Designing a nanobody against a lipoyl-binding domain

A glutamate on one of the target's strands offers a binder both a negative charge and a backbone to pair with, flanked by hydrophobic side chains. The target is a lipoyl-binding domain-containing protein from an Anaerolineae bacterium, and the binder is a 124-residue nanobody. Nothing here is measured: every structure and every effect on binding is a model's prediction.

Target sequence: MAELKSVRLVNLHPRMDDSVLIDWLKQEGDLVRCGESLYIVETRKGVFEVPSEFDGRIARLLVGRGASVVPGQELALIELVA

Starting nanobody: QVQLVESGGGLVQAGGSLRLSCAASGRTFSTYSMGWFRQAPGKEREFVAAIVSSRDFTYYADSVKGRFTISRDNAKNTVYLQMNSLKPEDTAVYYCAAEGGFRLLNDPDSYGYWGQGTQVTVSS

Folding the sequences together gives this model.
Amino acid sequence: MAELKSVRLVNLHPRMDDSVLIDWLKQEGDLVRCGESLYIVETRKGVFEVPSEFDGRIARLLVGRGASVVPGQELALIELVA
Amino acid sequence: QVQLVESGGGLVQAGGSLRLSCAASGRTFSTYSMGWFRQAPGKEREFVAAIVSSRDFTYYADSVKGRFTISRDNAKNTVYLQMNSLKPEDTAVYYCAAEGGFRLLNDPDSYGYWGQGTQVTVSS
């Protein structure tokens, strides 16, 4: 019934290396629209505000504020809403 | 469409303070991230501070960290820059900028909406 999608840290710029998840802009249980800002990540190029790729409800945040993260890492699960 | 109007600039002595305001028109202000940039004559526009759509995260250029504070009042559709301990090197035209999408917060090319600027002059 409910479909879960992985939110993964995408490559935000060429040769993106290890980064830091600075903060989440949504909490578990919150609804989020595609294009709505979801998290802040700091890379070697600076600080990015990153939007959600999905319309849905935040089912789980898998990494905490301040965690080291890498491109491709699963950051959250979003339950798609129909 | 977002229109941005800065105010609060002026002449101030070194060590003094000013508060800049950026009034935004538009119904989507609360979903926009906002930034302050500045440009001295003959220099490129440089990043000063940013505040994301949530009021929980602010980000500052190293040159102003600890002296400047960015804040926003969503009820008034206004973003502020409190500038303390001003130095002659802070002399510039200060611009407010806004963007509602994905972006690199410290890059002026990431912002689509700009104000006209307000002059800040710090005398020694």
């Amino acid at each position: 019934m409910a479909e879960l999608k992985s939110v993964r840290l995408v490559n935000l710029h060429p040769r993106m290396d290890d980064s830091v998840l600075i903060d989440w802009l949504k909490q578990e249980g919150d609804l989020v629209r595609c294009g709505e800002s979801l998290y802040i990540v700091e890379t070697r190029k600076g600080v990015f505000e990153v939007p959600s790729e999905f319309d849905g409800r935040i089912a789980r945040l898998l990494v905490g504020r301040g965690a080291s993260v890498v491109p491709g890492q699963e950051l959250a699960l979003i339950e798609l809403v129909a | 469409q977002v229109q941005l109007v800065e105010s609060g600039g002026g002449l101030v002595q070194a060590g003094g303070s000013l508060r800049l305001s950026c009034a935004a028109s538009g119904r989507t202000f609360s979903t926009y991230s906002m930034g302050w940039f500045r440009q001295a004559p003959g220099k490129e526009r440089e990043f000063v501070a940013a505040i994301v759509s949530s009021r929980d995260f602010t980000y500052y250029a190293d040159s102003v960290k600890g002296r400047f504070t960015i804040s926003r009042d969503n009820a008034k559709n206004t973003v502020y820059l409190q500038m303390n301990s001003l130095k002659p090197e802070d002399t510039a035209v200060y611009y407010c900028a806004a963007e509602g999408g994905f972006r690199l917060l410290n890059d002026p090319d990431s912002y689509g909406y700009w104000g006209q600027g307000t002059q800040v002059t710090v005398s020694s």

Numbering runs sequentially along each chain, with no antibody scheme. The glutamate is target E49, and the nanobody's CDR3 lies along its strand, with CDR1 and CDR2 alongside. Each trial mutates the template, meaning the best design so far. Mutations are always in the binder, and the residues they contact are the target's.

Trial 1. S33 in CDR1 hydrogen-bonds to E49. In CDR3, F102 rests against L12, F48, V50 and P51, while R103 holds E49 by a salt bridge and a backbone hydrogen bond. Is the S33D, F102Y, R103G variant worth pursuing for binding?

Result: No, it is predicted to bind worse, and no reliable pose emerges. Adding an acid near E49 while removing its salt-bridge partner may be costly, though the mutations cannot be judged separately.

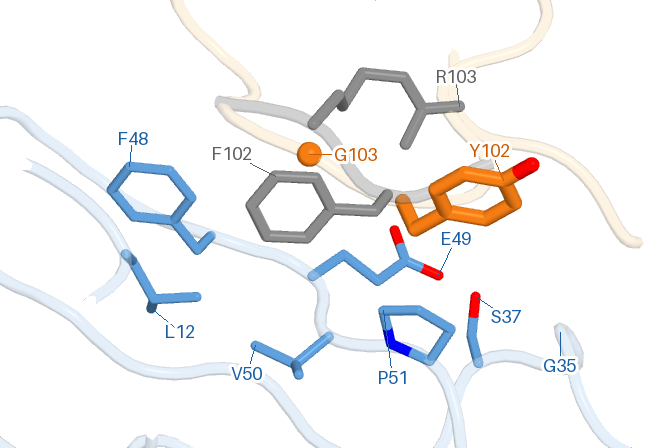
F102Y and R103G near target F48, E49 and P51, with old side chains gray, new ones orange and target residues blue. In every panel, a dashed line is a polar contact in that particular model; the description keeps to bonds found in a majority of the models.

Trial 2. V52 in CDR2 leans on E49, G101 in CDR3 grazes it, and L104 covers K45 through F48. Does combining V52P, G101Q and L104I favour binding or disfavour it?

Result: The prediction disfavours it, and the placement is uncertain. Proline removes a backbone NH and could distort the base of CDR2.

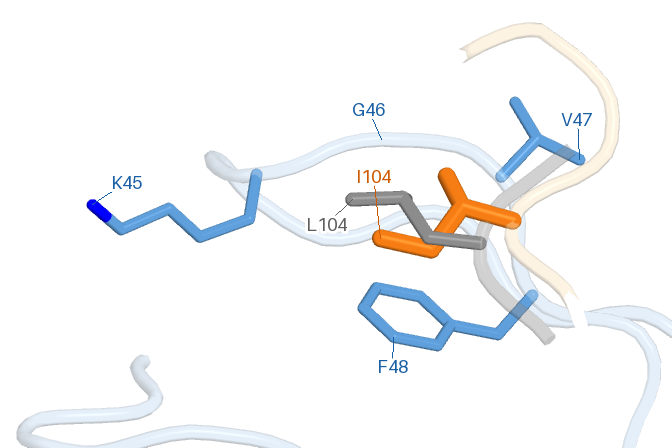
L104I beside target K45, G46, V47 and F48.

Trial 3. V52 and R103 both meet E49, while F102 and L104 share F48. Is the V52I, F102I, R103G, L104V variant worth synthesizing for tighter binding?

Result: No, it is expected to bind worse. No dependable pose is found, but shrinking three CDR3 side chains together may leave too little surface against the strand.

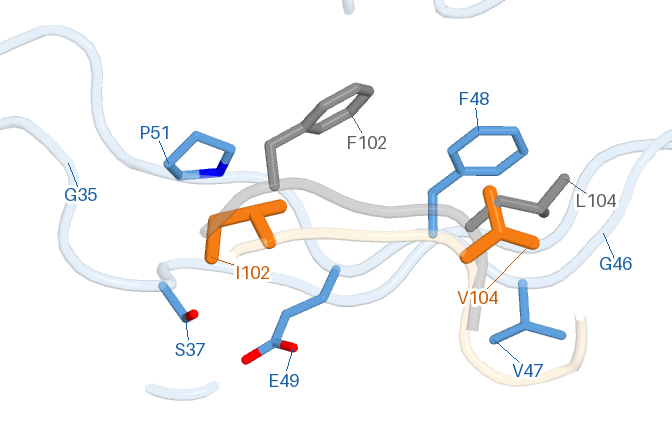
F102I and L104V near target V47, F48, E49 and P51.

Trial 4. S33 bonds to E49. In CDR2, S53 brushes S37 and E49, and F57 sits on I22 and I40. What is the likely effect of S33K, S53L and F57Y?

Result: A large predicted loss, with no trustworthy pose. Lysine looks like a natural partner for E49, but it and leucine may crowd spaces that hold serines. Tyrosine also brings a polar group to a hydrophobic patch.

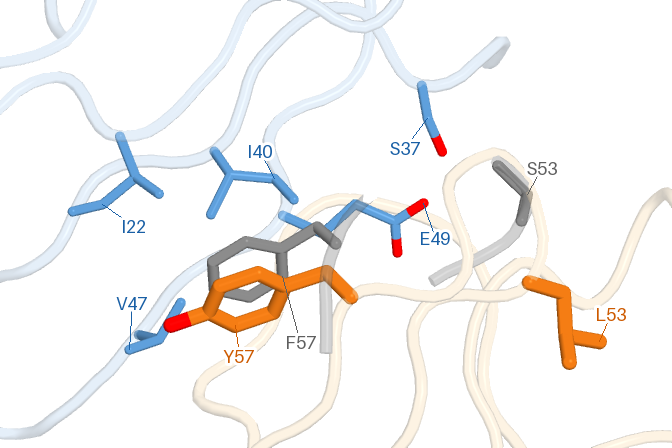
F57Y and S53L near target I22, S37, I40 and E49.

Trial 5. S33 bonds to E49, F102 contacts L12, F48, V50 and P51, and L104 spans K45 through F48. Say whether S33D, F102Y and L104I together raise binding.

Result: They do in the prediction, and this becomes the template. I104 lies on G46 and F48, Y102 only skims E49, and D33 sits close to E49 despite their like charges. In CDR2, V52 loses its packing on E49, but R55 gains a salt bridge to D23 and F57 reaches D23 and L25. The gain may come from this resettling. All three mutations appear in earlier losing sets, so context matters.

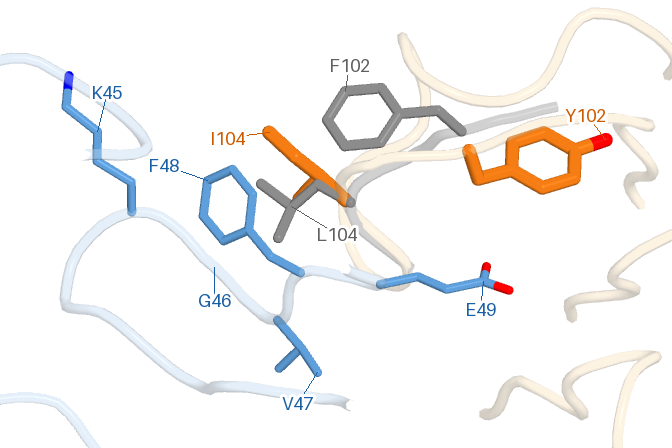
An overlay of F102Y and L104I against target G46, F48 and E49.

Trial 6. D33 is near E49, and S54 in CDR2 grazes L25. In CDR3, L105 and N106 each touch V47 and bond to its backbone, and L105 also meets I40. True or false: D33R, S54M, L105Y and N106F would boost affinity.

Result: False; predicted affinity falls steeply, and the pose is unresolved. Phenylalanine cannot make asparagine's side-chain hydrogen bond, and four larger residues may not fit.

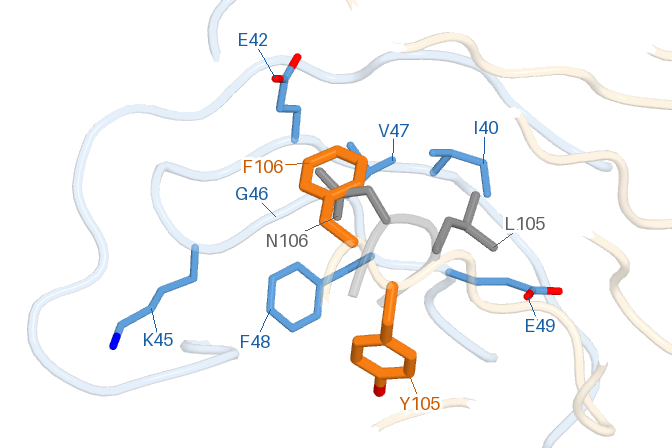
An overlay of N106F and L105Y near target I40, K45 and V47.

Trial 7. V52 lightly touches L25, I40 and E49. R55 pairs with D23 and rests on L25, but lies near the like-charged R65. R103 bonds to E49 through the backbone. Is the V52I, R55G, R103G variant worth pursuing?

Result: Yes, it is predicted to bind better and becomes the template. I52 packs against L25 and E49, and I104 reaches K45. G55 has no stable contact, G103 only brushes the strand, F57 loses L25, and binder E99 now lies near E49. Better filling at 52 and relief from R65 may outweigh the lost bonds.

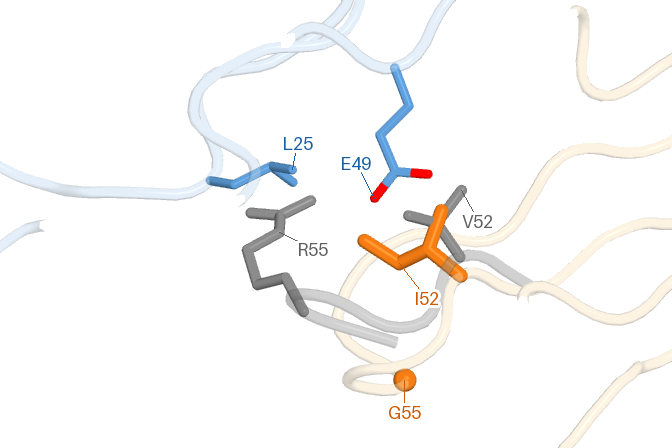
An overlay of R55G and V52I near target L25 and E49.

Trial 8. Y59 in CDR2 and N106 both lean on V47, N106 also bonds to its backbone, and G103 skims V47 through E49. Does combining Y59W, G103Y and N106L favour binding or disfavour it?

Result: The model strongly disfavours it and cannot place the binder reliably. Leucine lacks the bonding amide, and the larger rings may crowd the strand.

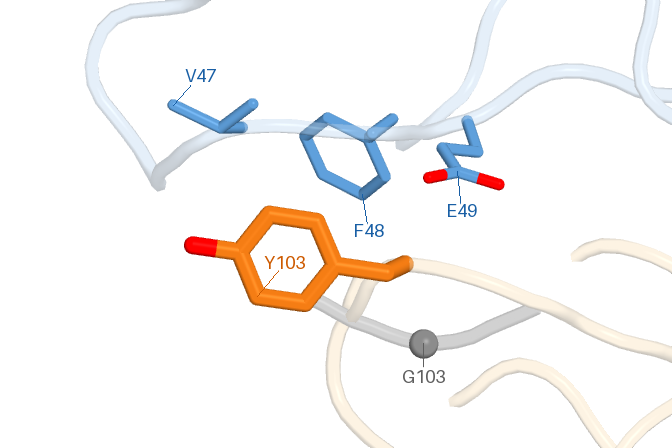
G103Y beside target V47, F48 and E49.

Trial 9. S53 has no lasting contact, F57 covers I22, D23 and I40, and G103 grazes the strand. Is the S53G, F57Y, G103R variant worth synthesizing for tighter binding?

Result: No, it is expected to bind far worse. Y57 keeps the same partners, G53 stays out of contact, and R103 forms no salt bridge. Binder Y102 loses its hydrogen bond to the G35 backbone and its packing on P51, which may explain part of the drop.

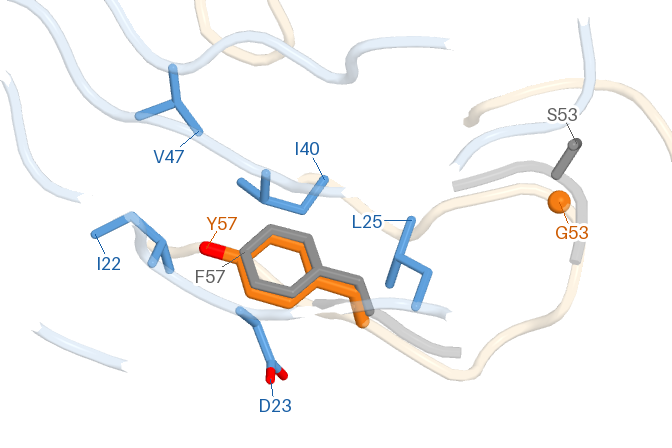
F57Y and S53G near target I22, D23 and I40.

Trial 10. Y102 bonds to the G35 backbone and rests on E49 and P51. G101, S110 and G112, all in CDR3, make no steady contact. What is the likely effect of G101I, Y102F, S110E and G112A?

Result: A predicted loss. F102 lies against G35, S37, E49 and P51, the other three remain off the target, and L105 loses its packing on V47. The ring still fits, so the missing hydroxyl and its hydrogen bond are a plausible cause.

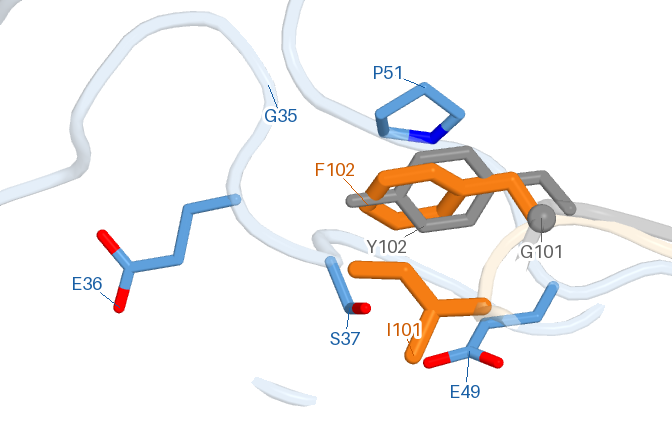
Y102F and G101I near target G35, S37, E49 and P51.

Trial 11. Y102 contacts G35, E49 and P51, G103 brushes the strand, and I104 covers K45, G46 and F48. Say whether Y102V, G103I and I104W raise binding.

Result: They don't; they lower it in the model. I103 pairs with the E49 backbone, and W104 touches K45 and F48. Both W104 and N106 bond to the K45 backbone, while F57 trades D23 for V47. V102 hardly reaches E49, and the new bonds seem not to repay the loss of tyrosine's contacts.

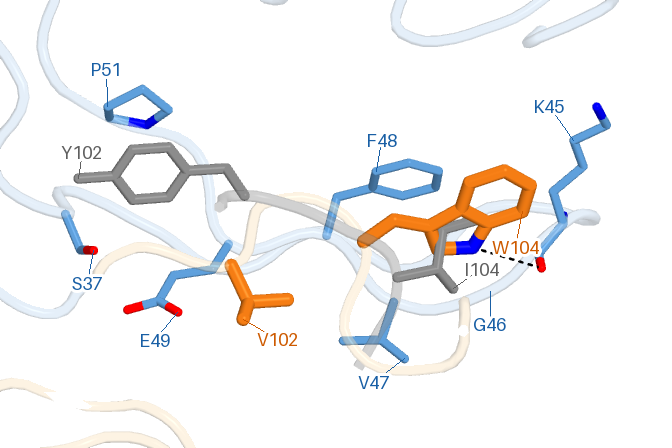
I104W and Y102V near target K45, F48, E49 and P51.

Trial 12. Y59 and L105 rest on V47, L105 also pairs with its backbone, and Y102 spans G35, E49 and P51. True or false: Y59F, Y102N and L105E would boost affinity.

Result: False; computed affinity drops sharply, with no credible pose. Asparagine is probably too short to stand in for tyrosine, and glutamate brings charge to a hydrophobic spot on an acidic face.

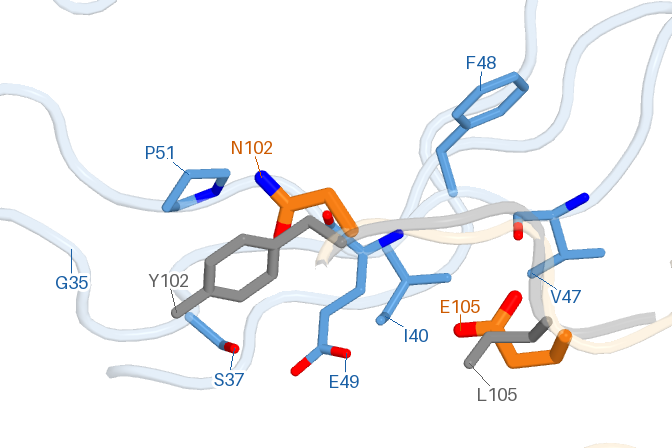
An overlay of Y102N and L105E near target G35, V47, E49 and P51.

Trial 13. I52 meets L25 and E49, I104 covers K45, G46 and F48, and L105 lies along V47. Is the I52V, I104Y, L105S variant worth pursuing?

Result: No, it is predicted to bind far worse, and its position is uncertain. Valine and serine give up hydrophobic surface, while tyrosine may fit poorly where a compact branched chain sits.

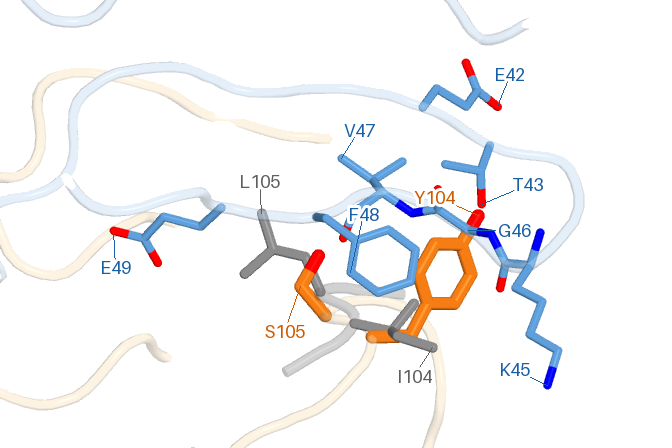
An overlay of I104Y and L105S near target K45, G46, V47 and F48.

Trial 14. F57 covers I22, D23 and I40, G103 skims the strand, and N106 bonds to the V47 backbone. Does combining F57Y, G103N and N106S favour binding or disfavour it?

Result: The prediction heavily disfavours it, and no firm pose appears. Serine may be too short to reach V47. F57Y again accompanies a large loss, which casts suspicion on its hydroxyl without proving it responsible.

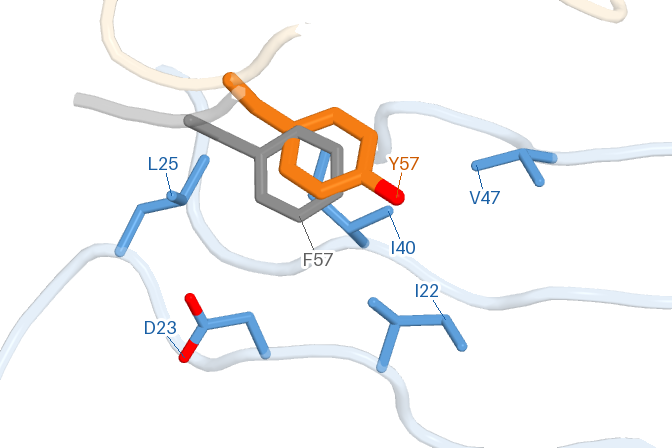
F57Y beside target I22, D23, L25 and I40.

Trial 15. E99 in CDR3 sits near the like-charged E49, while G101, S110 and G112 have no lasting contact. Is the E99K, G101P, S110E, G112A variant worth synthesizing for tighter binding?

Result: Yes, it is expected to bind better and becomes the template. K99 and P101 only graze E49, and E110 and A112 stay off the target. Y102 and G103 gain hydrogen bonds to E49 through the backbone. Y102 shifts its packing from E49 to G35, and L105 loses its packing on V47. Removing a repulsion and stiffening the loop may help it pair with the strand. S110E and G112A also occur in trial 10, so they do not guarantee a gain.

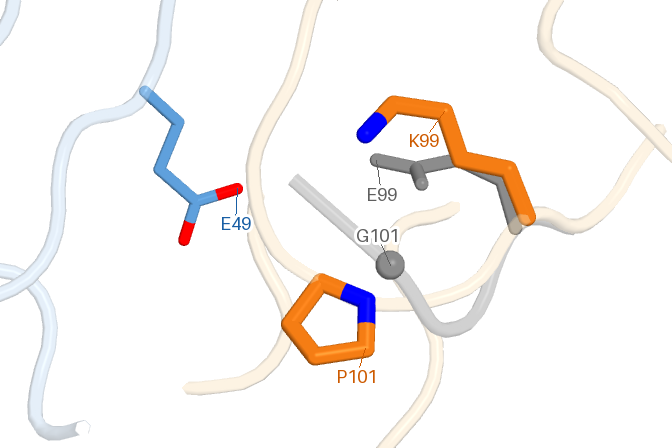
E99K and G101P beside target E49.

Trial 16. F57 now covers I22, D23, L25 and I40. Y102 bonds to G35 and E49 and touches P51, and G103 pairs with the E49 backbone. What is the likely effect of F57A, Y102H and G103L?

Result: A large predicted loss, without a convincing pose. Alanine probably leaves the hydrophobic patch bare, and histidine may not reach G35.

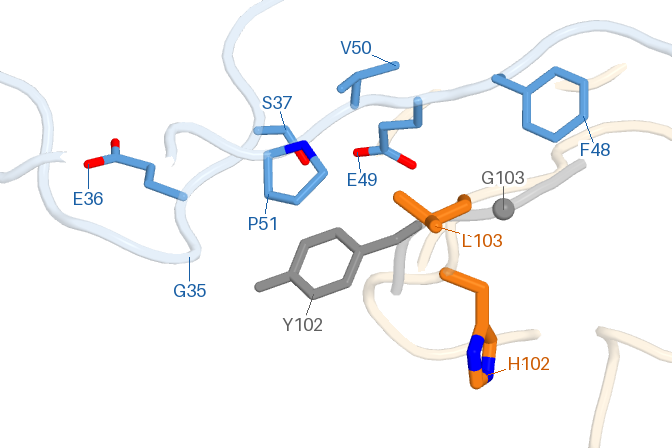
Y102H and G103L near target G35, E49 and P51.

Trial 17. F57 lies on the patch around I22 and I40, I104 covers K45, G46 and F48, and L105 pairs with the V47 backbone. Say whether F57L, I104M and L105K raise binding.

Result: They don't; modelled binding falls steeply, and the pose is unreliable. Leucine lacks the ring's broad face. Lysine could keep the backbone bond, but its charge may suit the surroundings of V47 poorly.

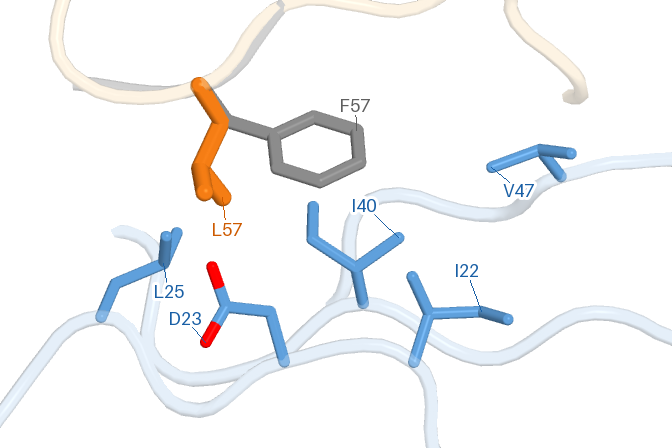
An overlay of F57L against target I22, D23, L25 and I40.

Trial 18. F57 holds the same patch, P101 brushes E49, and N106 touches V47 and bonds to its backbone. True or false: F57I, P101K and N106Y would boost affinity.

Result: False; predicted affinity goes far down, with no settled pose. The set removes a flat ring, a loop constraint and a bonding amide, any of which could matter.

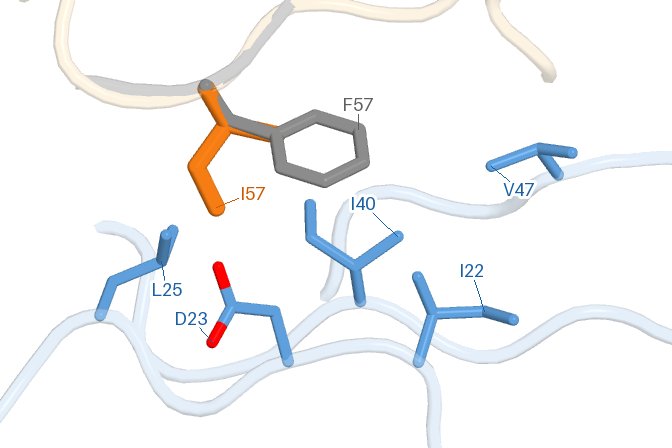
An overlay of F57I against target I22, D23, L25 and I40.

Trial 19. K99 grazes E49, Y102 contacts G35, E49 and P51, and L105 pairs with V47. Is the K99I, Y102W, L105G variant worth pursuing?

Result: No, it is predicted to bind far worse and cannot be placed with confidence. Tryptophan lacks tyrosine's hydroxyl, and glycine may loosen the backbone that pairs with V47.

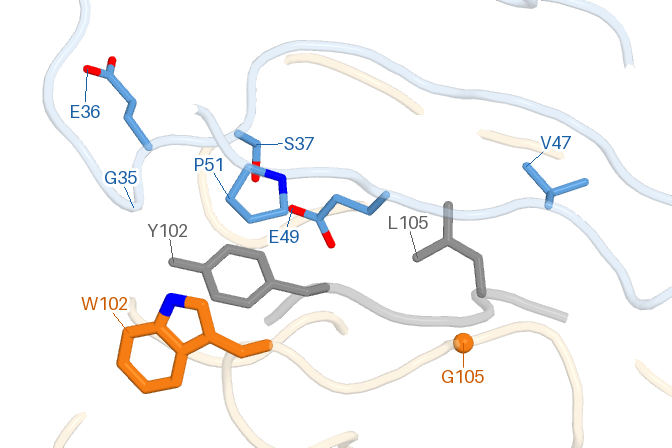
An overlay of Y102W and L105G near target G35, V47, E49 and P51.

The best design is the variant from trial 15, carrying S33D, V52I, R55G, E99K, G101P, F102Y, R103G, L104I, S110E and G112A. It is predicted to bind far better than the starting nanobody, with moderate confidence in its interface.

Final nanobody: QVQLVESGGGLVQAGGSLRLSCAASGRTFSTYDMGWFRQAPGKEREFVAAIISSGDFTYYADSVKGRFTISRDNAKNTVYLQMNSLKPEDTAVYYCAAKGPYGILNDPDEYAYWGQGTQVTVSS

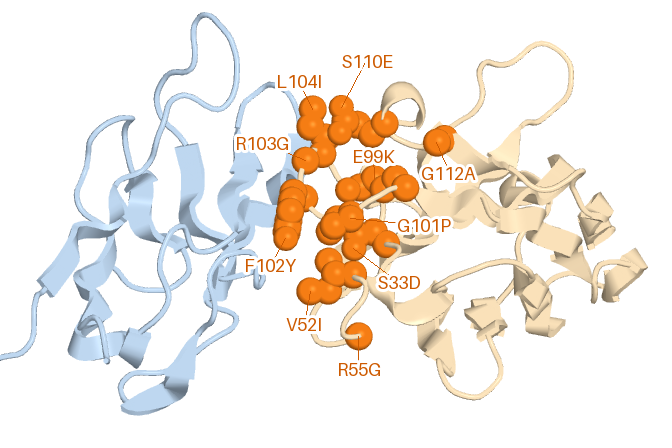
The final complex, with the target pale blue, the binder pale orange and side chains that differ from the start as orange spheres.

The predictions favour a CDR3 that pairs backbone to backbone with the target's strand, through binder G103 at E49 and L105 at V47. Around that pairing they favour tyrosine at 102 to reach G35 and P51, a compact branched isoleucine at 104 over K45, G46 and F48, and asparagine at 106 to bond to the V47 backbone. In CDR2 they favour isoleucine at 52 against L25 and E49, phenylalanine at 57 across I22, D23, L25 and I40, and tyrosine at 59 on V47.

E49 does not appear to need a salt bridge. The best design tolerates D33 beside it and has lysine in place of glutamate at 99, whereas both sets with a long basic residue at 33 fare much worse in the model. The predictions also argue against replacing F57, Y59, L105 or N106, giving up Y102, or restoring a side chain at 103 once glycine is established. Because every trial changes several residues at once, these preferences are inferences from combinations.